Target, a stress responsive A/B barrel domain: MIKHIVMWKIKDFAEGNSKEQNCNKIKNELEALKSKIPCIKSIEVGINFSEDKAAYDLVLYSEFEDENALNEYQNHEEHLKVAKYIGLVREDRIIADYKL

Starting binder, a nanobody (VHH): ELQLVESGGGLVQAGGSLTVSCAASGFTLGDFIMGWSRQAPGKERELVAAIVFDGGISYADTVKGRFTISRDNAKNTLYLQMNSLKPEDTAMYYCAAALGDASASDIREYAYWGQGTQVTVSG

In silico complex, binder last:
């Protein structure tokens, strides 16, 4: 079992949208992948509510059976479309992948 | 299976030109952020050029004006045209790919790498 965690800082304005609009759009599109990509065991996107300057704006919290499933998800054409949009609107990205 | 295979390296005289290429298989190159890096003897690997989806291109200051990154999506191939080569450009040159939400300028965010092609600039 693999947990795949990604956090982003989102630009204040990008692609004609505010940070809040882009965070909601990314959340909706990432969570919609659950029905499009069978190898996702679970997926959740959280939007930060903290005013702490250390806080990131978005967190992806996802789970996969193994490394092959994670790789299949990352290279899936539906995921690549969402990742491309995130790349246009994000300003920072950190990741953590761990086994249970 | 995603693979990146570099070619076109070799020995060239200072002031000369060389083009290296990177053939991608198992994925569509246009769906990724693509970059070239190099590692000179005794040095850390450094990103020298990157190209993103909207055609945005960046270069390291040390190669700006001399190197040109380009891609041919029909051939699924990335190119680096290197002009006005200097001995300090001698390095192993690597093709790399990053997911679309990665930073094109942060070498640590490139997830897929080729084995490299050697460029040696003499004189």
């Amino acid at each position: 079992m693999i947990k795949h965690i990604v956090m982003w800082k989102i630009k204040d304005f990008a692609e004609g949208n505010s940070k809040e609009q882009n965070c909601n759009k990314i959340k909706n599109e990432l969570e919609a992948l659950k029905s499009k990509i069978p190898c996702i065991k679970s997926i959740e996107v959280g939007i930060n509510f903290s005013e702490d300057k250390a806080a990131y704006d978005l967190v992806l919290y996802s789970e996969f059976e193994d490394e092959n499933a994670l790789n299949e998800y990352q290279n899936h054409e539906e995921h690549l479309k969402v990742a491309k949009y995130i790349g246009l609107v994000r300003e920072d990205r950190i990741i953590a992948d761990y086994k249970l | 299976e995603l693979q990146l295979v570099e070619s076109g390296g070799g020995l060239v005289q200072a002031g000369g030109s060389l083009t290296v290429s990177c053939a991608a298989s198992g994925f569509t190159l246009g769906d990724f952020i693509m970059g070239w890096s190099r590692q000179a003897p005794g040095k850390e690997r450094e990103l020298v050029a990157a190209i993103v989806f909207d055609g945005g291109i960046s270069y390291a200051d040390t190669v700006k004006g001399r190197f040109t990154i380009s891609r041919d999506n029909a051939k699924n191939t990335l190119y680096l045209q290197m002009n006005s080569l200097k001995p300090e450009d001698t390095a192993m040159y690597y093709c790399a790919a990053a997911l679309g939400d990665a930073s094109a300028s942060d070498i640590r965010e490139y997830a897929y790498w080729g084995q490299g092609t050697q460029v040696t600039v003499s004189g």

The site is mostly helical, running through target residues Q74, N75, L80, A83, K84 and I86, with W8 and R93 on strands and R90 in a loop. Numbering is sequential along each chain and follows no antibody scheme.

In the starting binder, D31 and F32 of CDR1 rest against target L80, and F53 of CDR2 lies against target K84. CDR3 supplies the rest: L99 meets target Q74, Y112 hydrogen-bonds to target N75, and D101, A102 and E109 gather around the target's two arginines. All structures and binding outcomes here are computational predictions, and none has been measured.

## Round 1: F32S + S103Y

F32S + S103Y is predicted to be unfavorable for binding. Serine removes the CDR1 ring that covers target L80, while tyrosine adds bulk at a CDR3 position that only grazes target R90. The variant cannot be placed reliably on the target, and either mutation could be responsible.

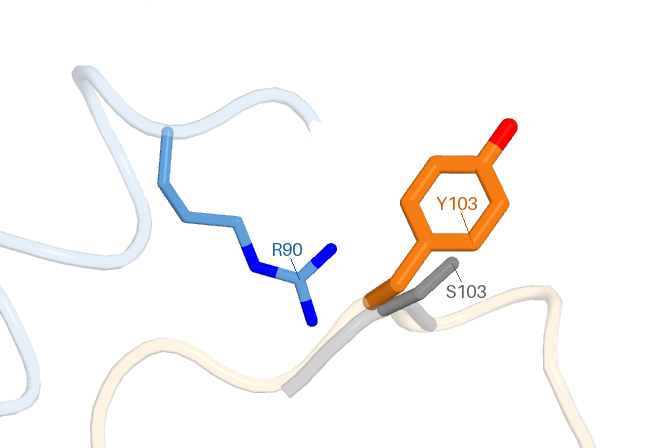
S103Y near target R90, with the variant laid onto the earlier pose, the old side chain in gray, the new one in orange and the target in blue. Throughout, dashed lines are the polar contacts of just the one model drawn; the text goes by what most predictions agree on, which may be fewer bonds.

## Round 2: G100Q

The G100Q variant is predicted to perform worse than the working design, still the starting sequence. G100 in CDR3 brushes target A83, K84 and G87. With glutamine there is no dependable pose, perhaps because a long polar side chain fits poorly so close to the helix.

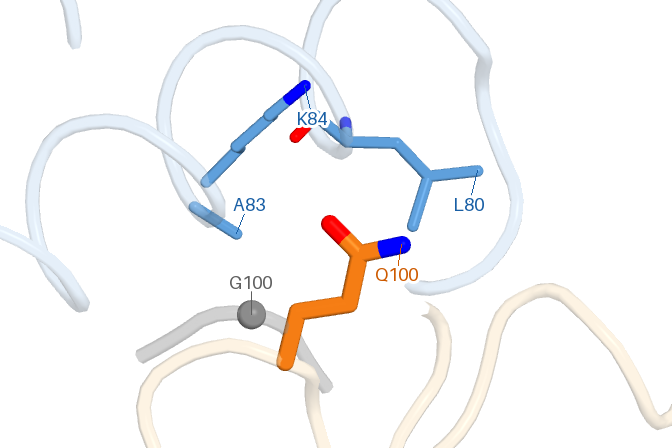
G100Q with target L80, A83 and K84.

## Round 3: F53D

F53D versus the working design: weaker predicted binding. The CDR2 phenylalanine lies against target K84, and the aspartate variant finds no clear binding position. An acid beside a lysine looks attractive, but much of lysine is hydrocarbon, which a ring probably suits better.

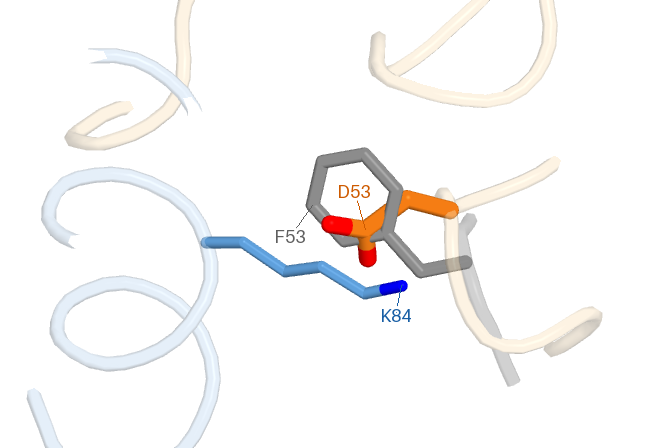
F53D near target K84, with the variant laid onto the earlier pose.

## Round 4: G100Y + S103W

G100Y + S103W is computed to be unfavorable for binding. Two small CDR3 residues, lightly touching the target's helix and R90 respectively, become large aromatics, and the pose turns uncertain. Crowding is plausible, though it cannot be assigned to one position.

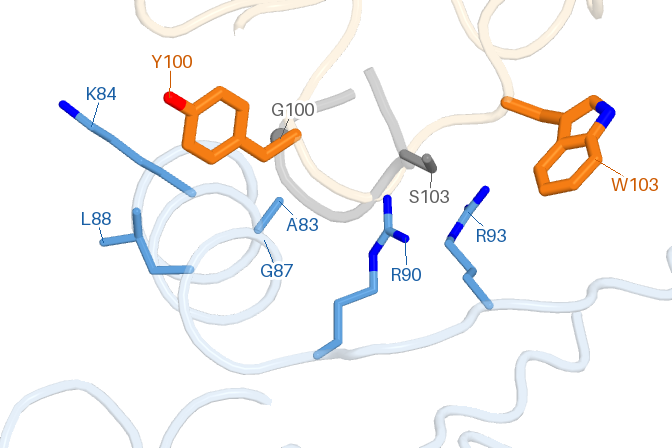
G100Y + S103W with target A83, K84, G87, L88, R90 and R93.

## Round 5: A102S

In the prediction, the A102S variant does worse than the working design. A102 in CDR3 makes a backbone hydrogen bond to target R90, which serine could in principle keep. Yet the variant has no reliable pose, and the contacts do not explain why.

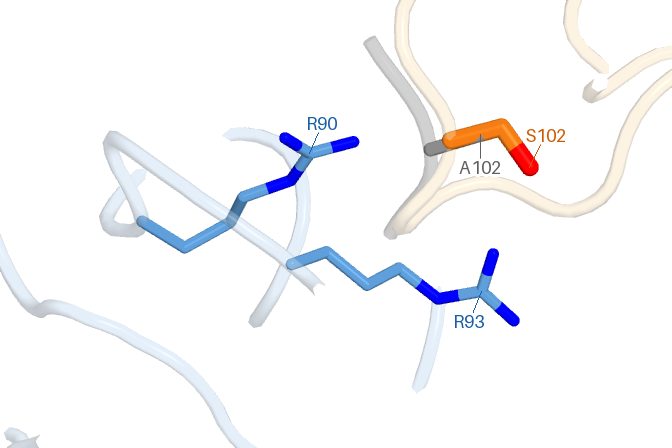
A102S with target R90 and R93.

## Round 6: F32Y

Compared with the working design, F32Y is expected to bind more strongly. Tyrosine keeps the ring against target L80 and adds a hydrogen bond to target N75. The gain probably comes from the hydroxyl, which lets one side chain serve both a nonpolar leucine and a polar neighbor. F32Y is carried forward.

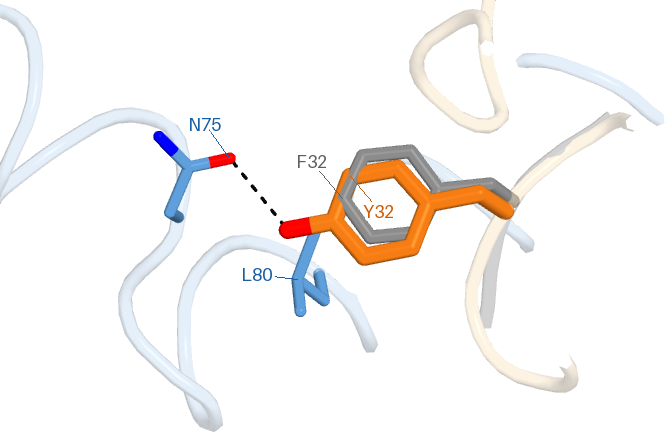
F32Y with target N75 and L80.

## Round 7: D101Y

D101Y is predicted to be strongly unfavorable for binding. This CDR3 aspartate forms a salt bridge with target R93, a hydrogen bond to W8, and backbone hydrogen bonds with A83 and R90, while nestling against the target's A83, I86 and R93. Tyrosine removes the charge and demands much more room, either of which could explain why no convincing pose remains.

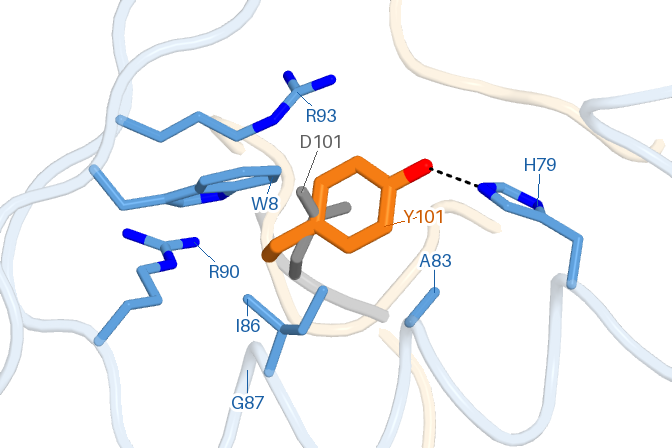
D101Y with target W8, H79, A83, I86, G87, R90 and R93.

## Round 8: G100P + A102R

The G100P + A102R variant is predicted to perform better than the working design. Where glycine only skimmed the helix, proline sits against target L80, A83 and K84, and its ring may also stiffen CDR3. R102 keeps the backbone hydrogen bond to target R90 and leans on target R93, despite their like charges.

Contacts shift elsewhere too. Binder D31 now lies against target K84 and forms a salt bridge with it, and binder F53 reaches the helical target residue L88. Binder D101 gives up its hydrogen bonds to target W8 and A83 and its close fit against R93, though that salt bridge stays. This round cannot divide the credit, and both mutations are carried forward.

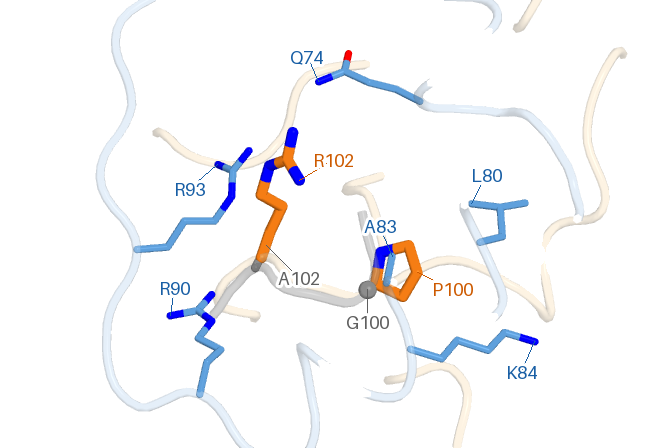
G100P + A102R with target Q74, L80, A83, K84, R90 and R93.

## Round 9: D31T

D31T versus the working design: much weaker predicted binding. Threonine still touches target K84 but cannot form the aspartate's salt bridge. Since the contact survives, the large loss suggests that charge is what matters at this CDR1 position.

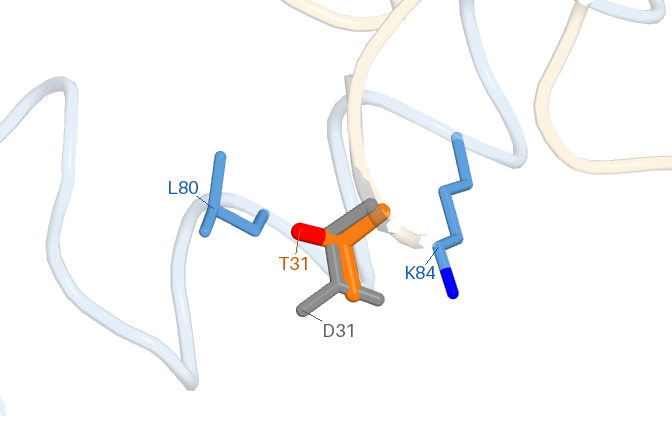
D31T with target L80 and K84.

## Round 10: R102G

R102G is computed to be about neutral for binding. Glycine loses the backbone hydrogen bond to target R90 and hardly reaches R93, but it also removes a like-charge pairing. Meanwhile binder D101 recovers its hydrogen bonds to target W8 and A83 and its fit against R93. These changes appear to cancel, and the working design keeps R102.

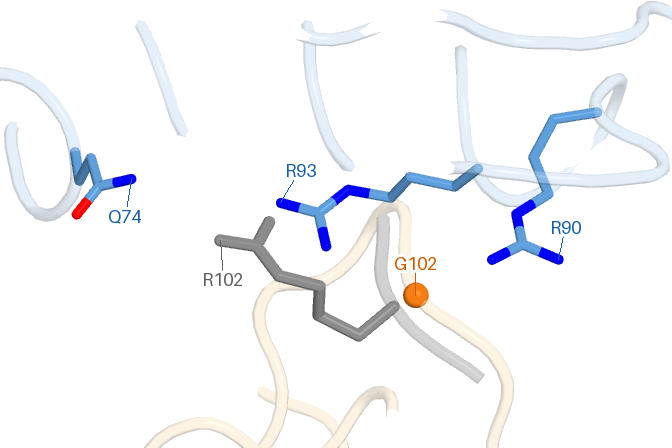
R102G with target Q74, R90 and R93.

## Round 11: P100M + R102D

The P100M + R102D variant is predicted to perform far worse than the working design. Flexible methionine replaces the compact ring against the target helix. Aspartate might seem a natural partner for target R90 and R93, but no trustworthy pose emerges to show such a pairing, and the two effects cannot be separated.

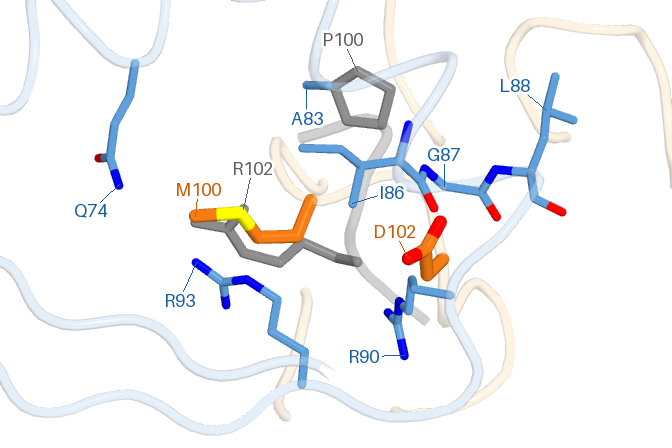
P100M + R102D laid onto the earlier pose, with target residues including A83, I86, R90 and R93.

## Round 12: R102S

Compared with the working design, R102S gives roughly equivalent predicted binding. Serine keeps the backbone hydrogen bond to target R90 and drops the contact with R93, while binder D101 regains its bond to target W8 and its fit against R93. The working design is unchanged.

With both glycine and serine tolerated, the arginine side chain looks dispensable, which points indirectly to proline as the source of the gain in round 8. Context may also matter, since serine here was a setback in round 5, against alanine and before Y32 and P100 were present.

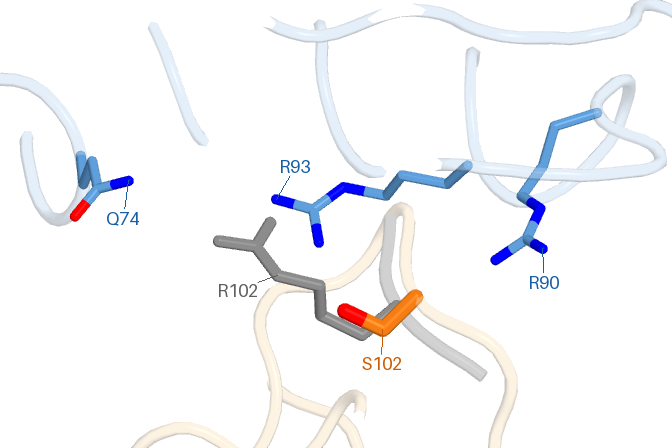
R102S with target Q74, R90 and R93.

## Round 13: G56R

G56R is predicted to be favorable for binding. G56 in CDR2 has no lasting contact with the target, and arginine only just reaches target L88. Elsewhere, binder E109 loses its salt bridge with target R90. These contacts do not account for the improvement. G56R joins the working design.

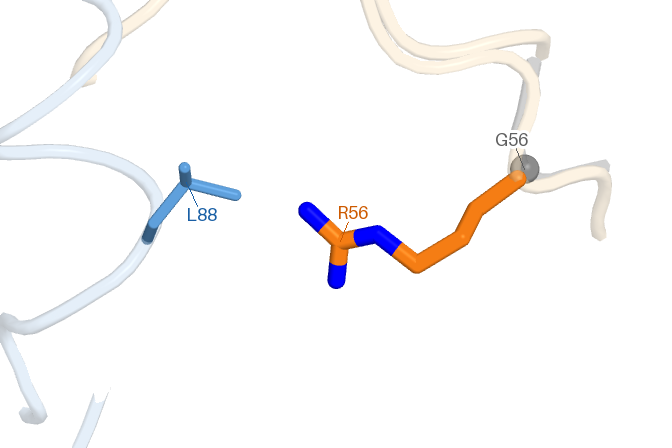
G56R with target L88.

## Round 14: R102Y

In the prediction, the R102Y variant does far worse than the working design. Tyrosine keeps the backbone hydrogen bond to target R90 and the contact with R93, and even replaces the like-charge pairing with a hydrogen bond to R93. The contacts therefore leave the loss unexplained, a reminder that an added hydrogen bond need not improve a design.

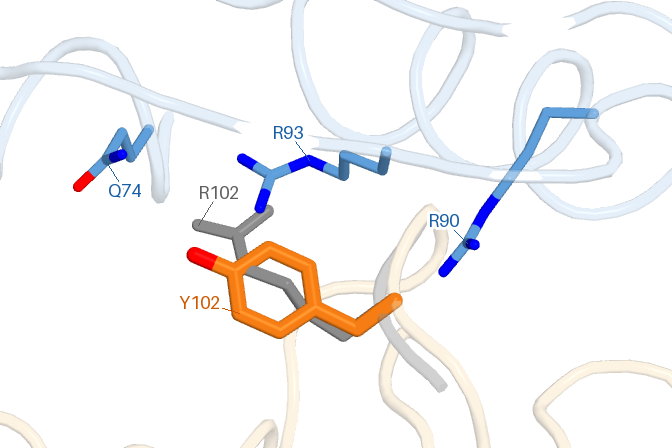
R102Y with target Q74, R90 and R93.

## Round 15: D31L + I57T

D31L + I57T versus the working design: much weaker computed binding. Leucine settles against target L80, and the contact and salt bridge with target K84 disappear. Binder position 57, in CDR2, has no persistent target contact with either residue. Round 9 makes the lost charge the likelier cause, although an indirect effect of I57T cannot be excluded.

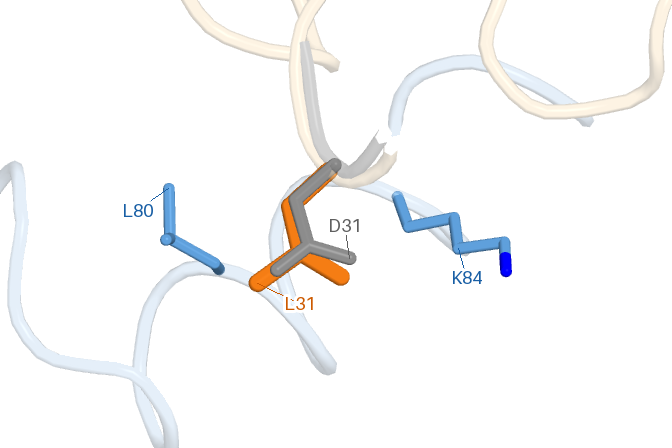
D31L with target L80 and K84.

## Round 16: R102V

R102V is expected to be unfavorable for binding. Valine preserves the backbone hydrogen bond to target R90 and still touches target R93, which also gains close contact with binder D101 and a salt bridge with binder E109. None of this explains a loss. Possibly a side chain branched so near the backbone suits the loop poorly.

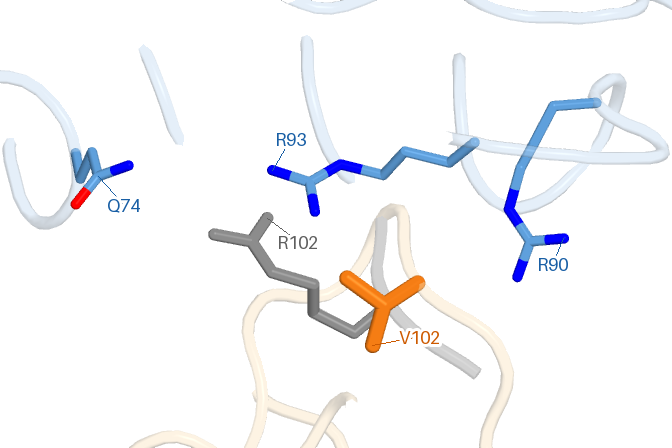
R102V with target Q74, R90 and R93.

## Round 17: D101N + Y112L

The D101N + Y112L variant is predicted to perform far worse than the working design. Asparagine, similar in shape to aspartate, stays against target A83 and I86 and keeps the backbone hydrogen bond to R90, but loses the salt bridge with R93. Binder Y112 by now hydrogen-bonds to target N71 as well as N75, whereas leucine holds no stable contact. Both CDR3 mutations remove polar interactions, so either or both may cause the drop.

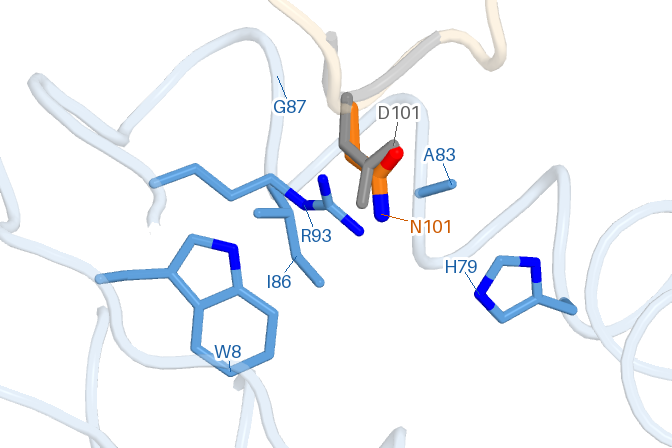
D101N with target W8, H79, A83, I86, G87 and R93.

## Round 18: R102F

Compared with the working design, R102F is expected to bind much more weakly. Phenylalanine retains the backbone hydrogen bond to target R90 and lies against R93, so again the contacts offer no reason. Because tyrosine fares similarly, the difficulty probably lies with the rigid aromatic ring they share.

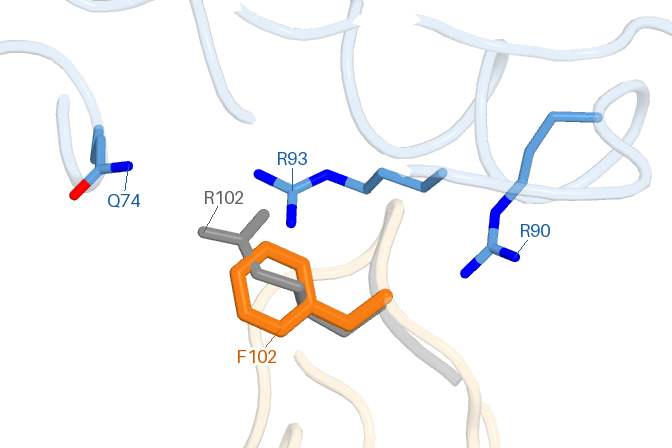
R102F with target Q74, R90 and R93.

## What this target wants

The best design of the series carries F32Y + G56R + G100P + A102R. It is predicted to bind far better than the start, and its interface is modelled with confidence.

Final sequence: ELQLVESGGGLVQAGGSLTVSCAASGFTLGDYIMGWSRQAPGKERELVAAIVFDGRISYADTVKGRFTISRDNAKNTLYLQMNSLKPEDTAMYYCAAALPDRSASDIREYAYWGQGTQVTVSG

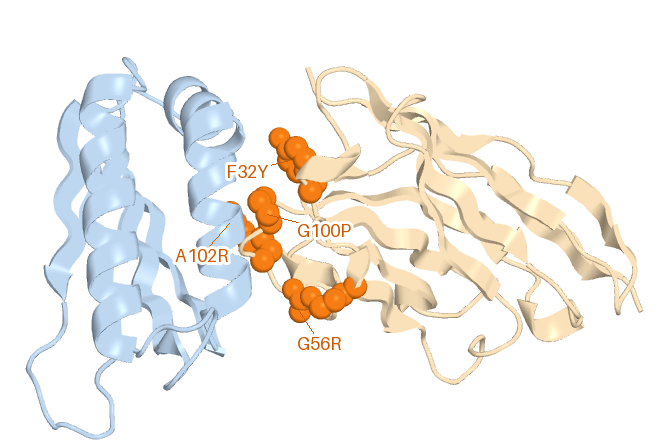
The whole final complex, with the target in pale blue, the binder in pale orange and the side chains that differ from the start as orange spheres.

The predictions favor acids at two binder positions: D31 opposite target K84, and D101 opposite target R93. Every variant that replaces either falls far behind. Charge matching depends on position, however, since aspartate does worse than phenylalanine at binder position 53, also beside target K84.

Along the helical surface, the predictions favor rings. Binder Y32 covers target L80 while bonding to N75, F53 lies against target K84 and L88, and the compact P100 fits against target L80, A83 and K84. Binder Y112, bonded to target N71 and N75, is worth keeping, though it is never changed alone, and L99 beside target Q74 is untested. Arginine is preferred to glycine at binder position 56, for reasons that remain unclear.

At binder position 102, arginine, serine and glycine do about equally well alongside P100, while valine and especially aromatics are best avoided. The predictions also discourage long or bulky side chains at 100 and, on the weaker evidence of paired mutations, large aromatics at 103.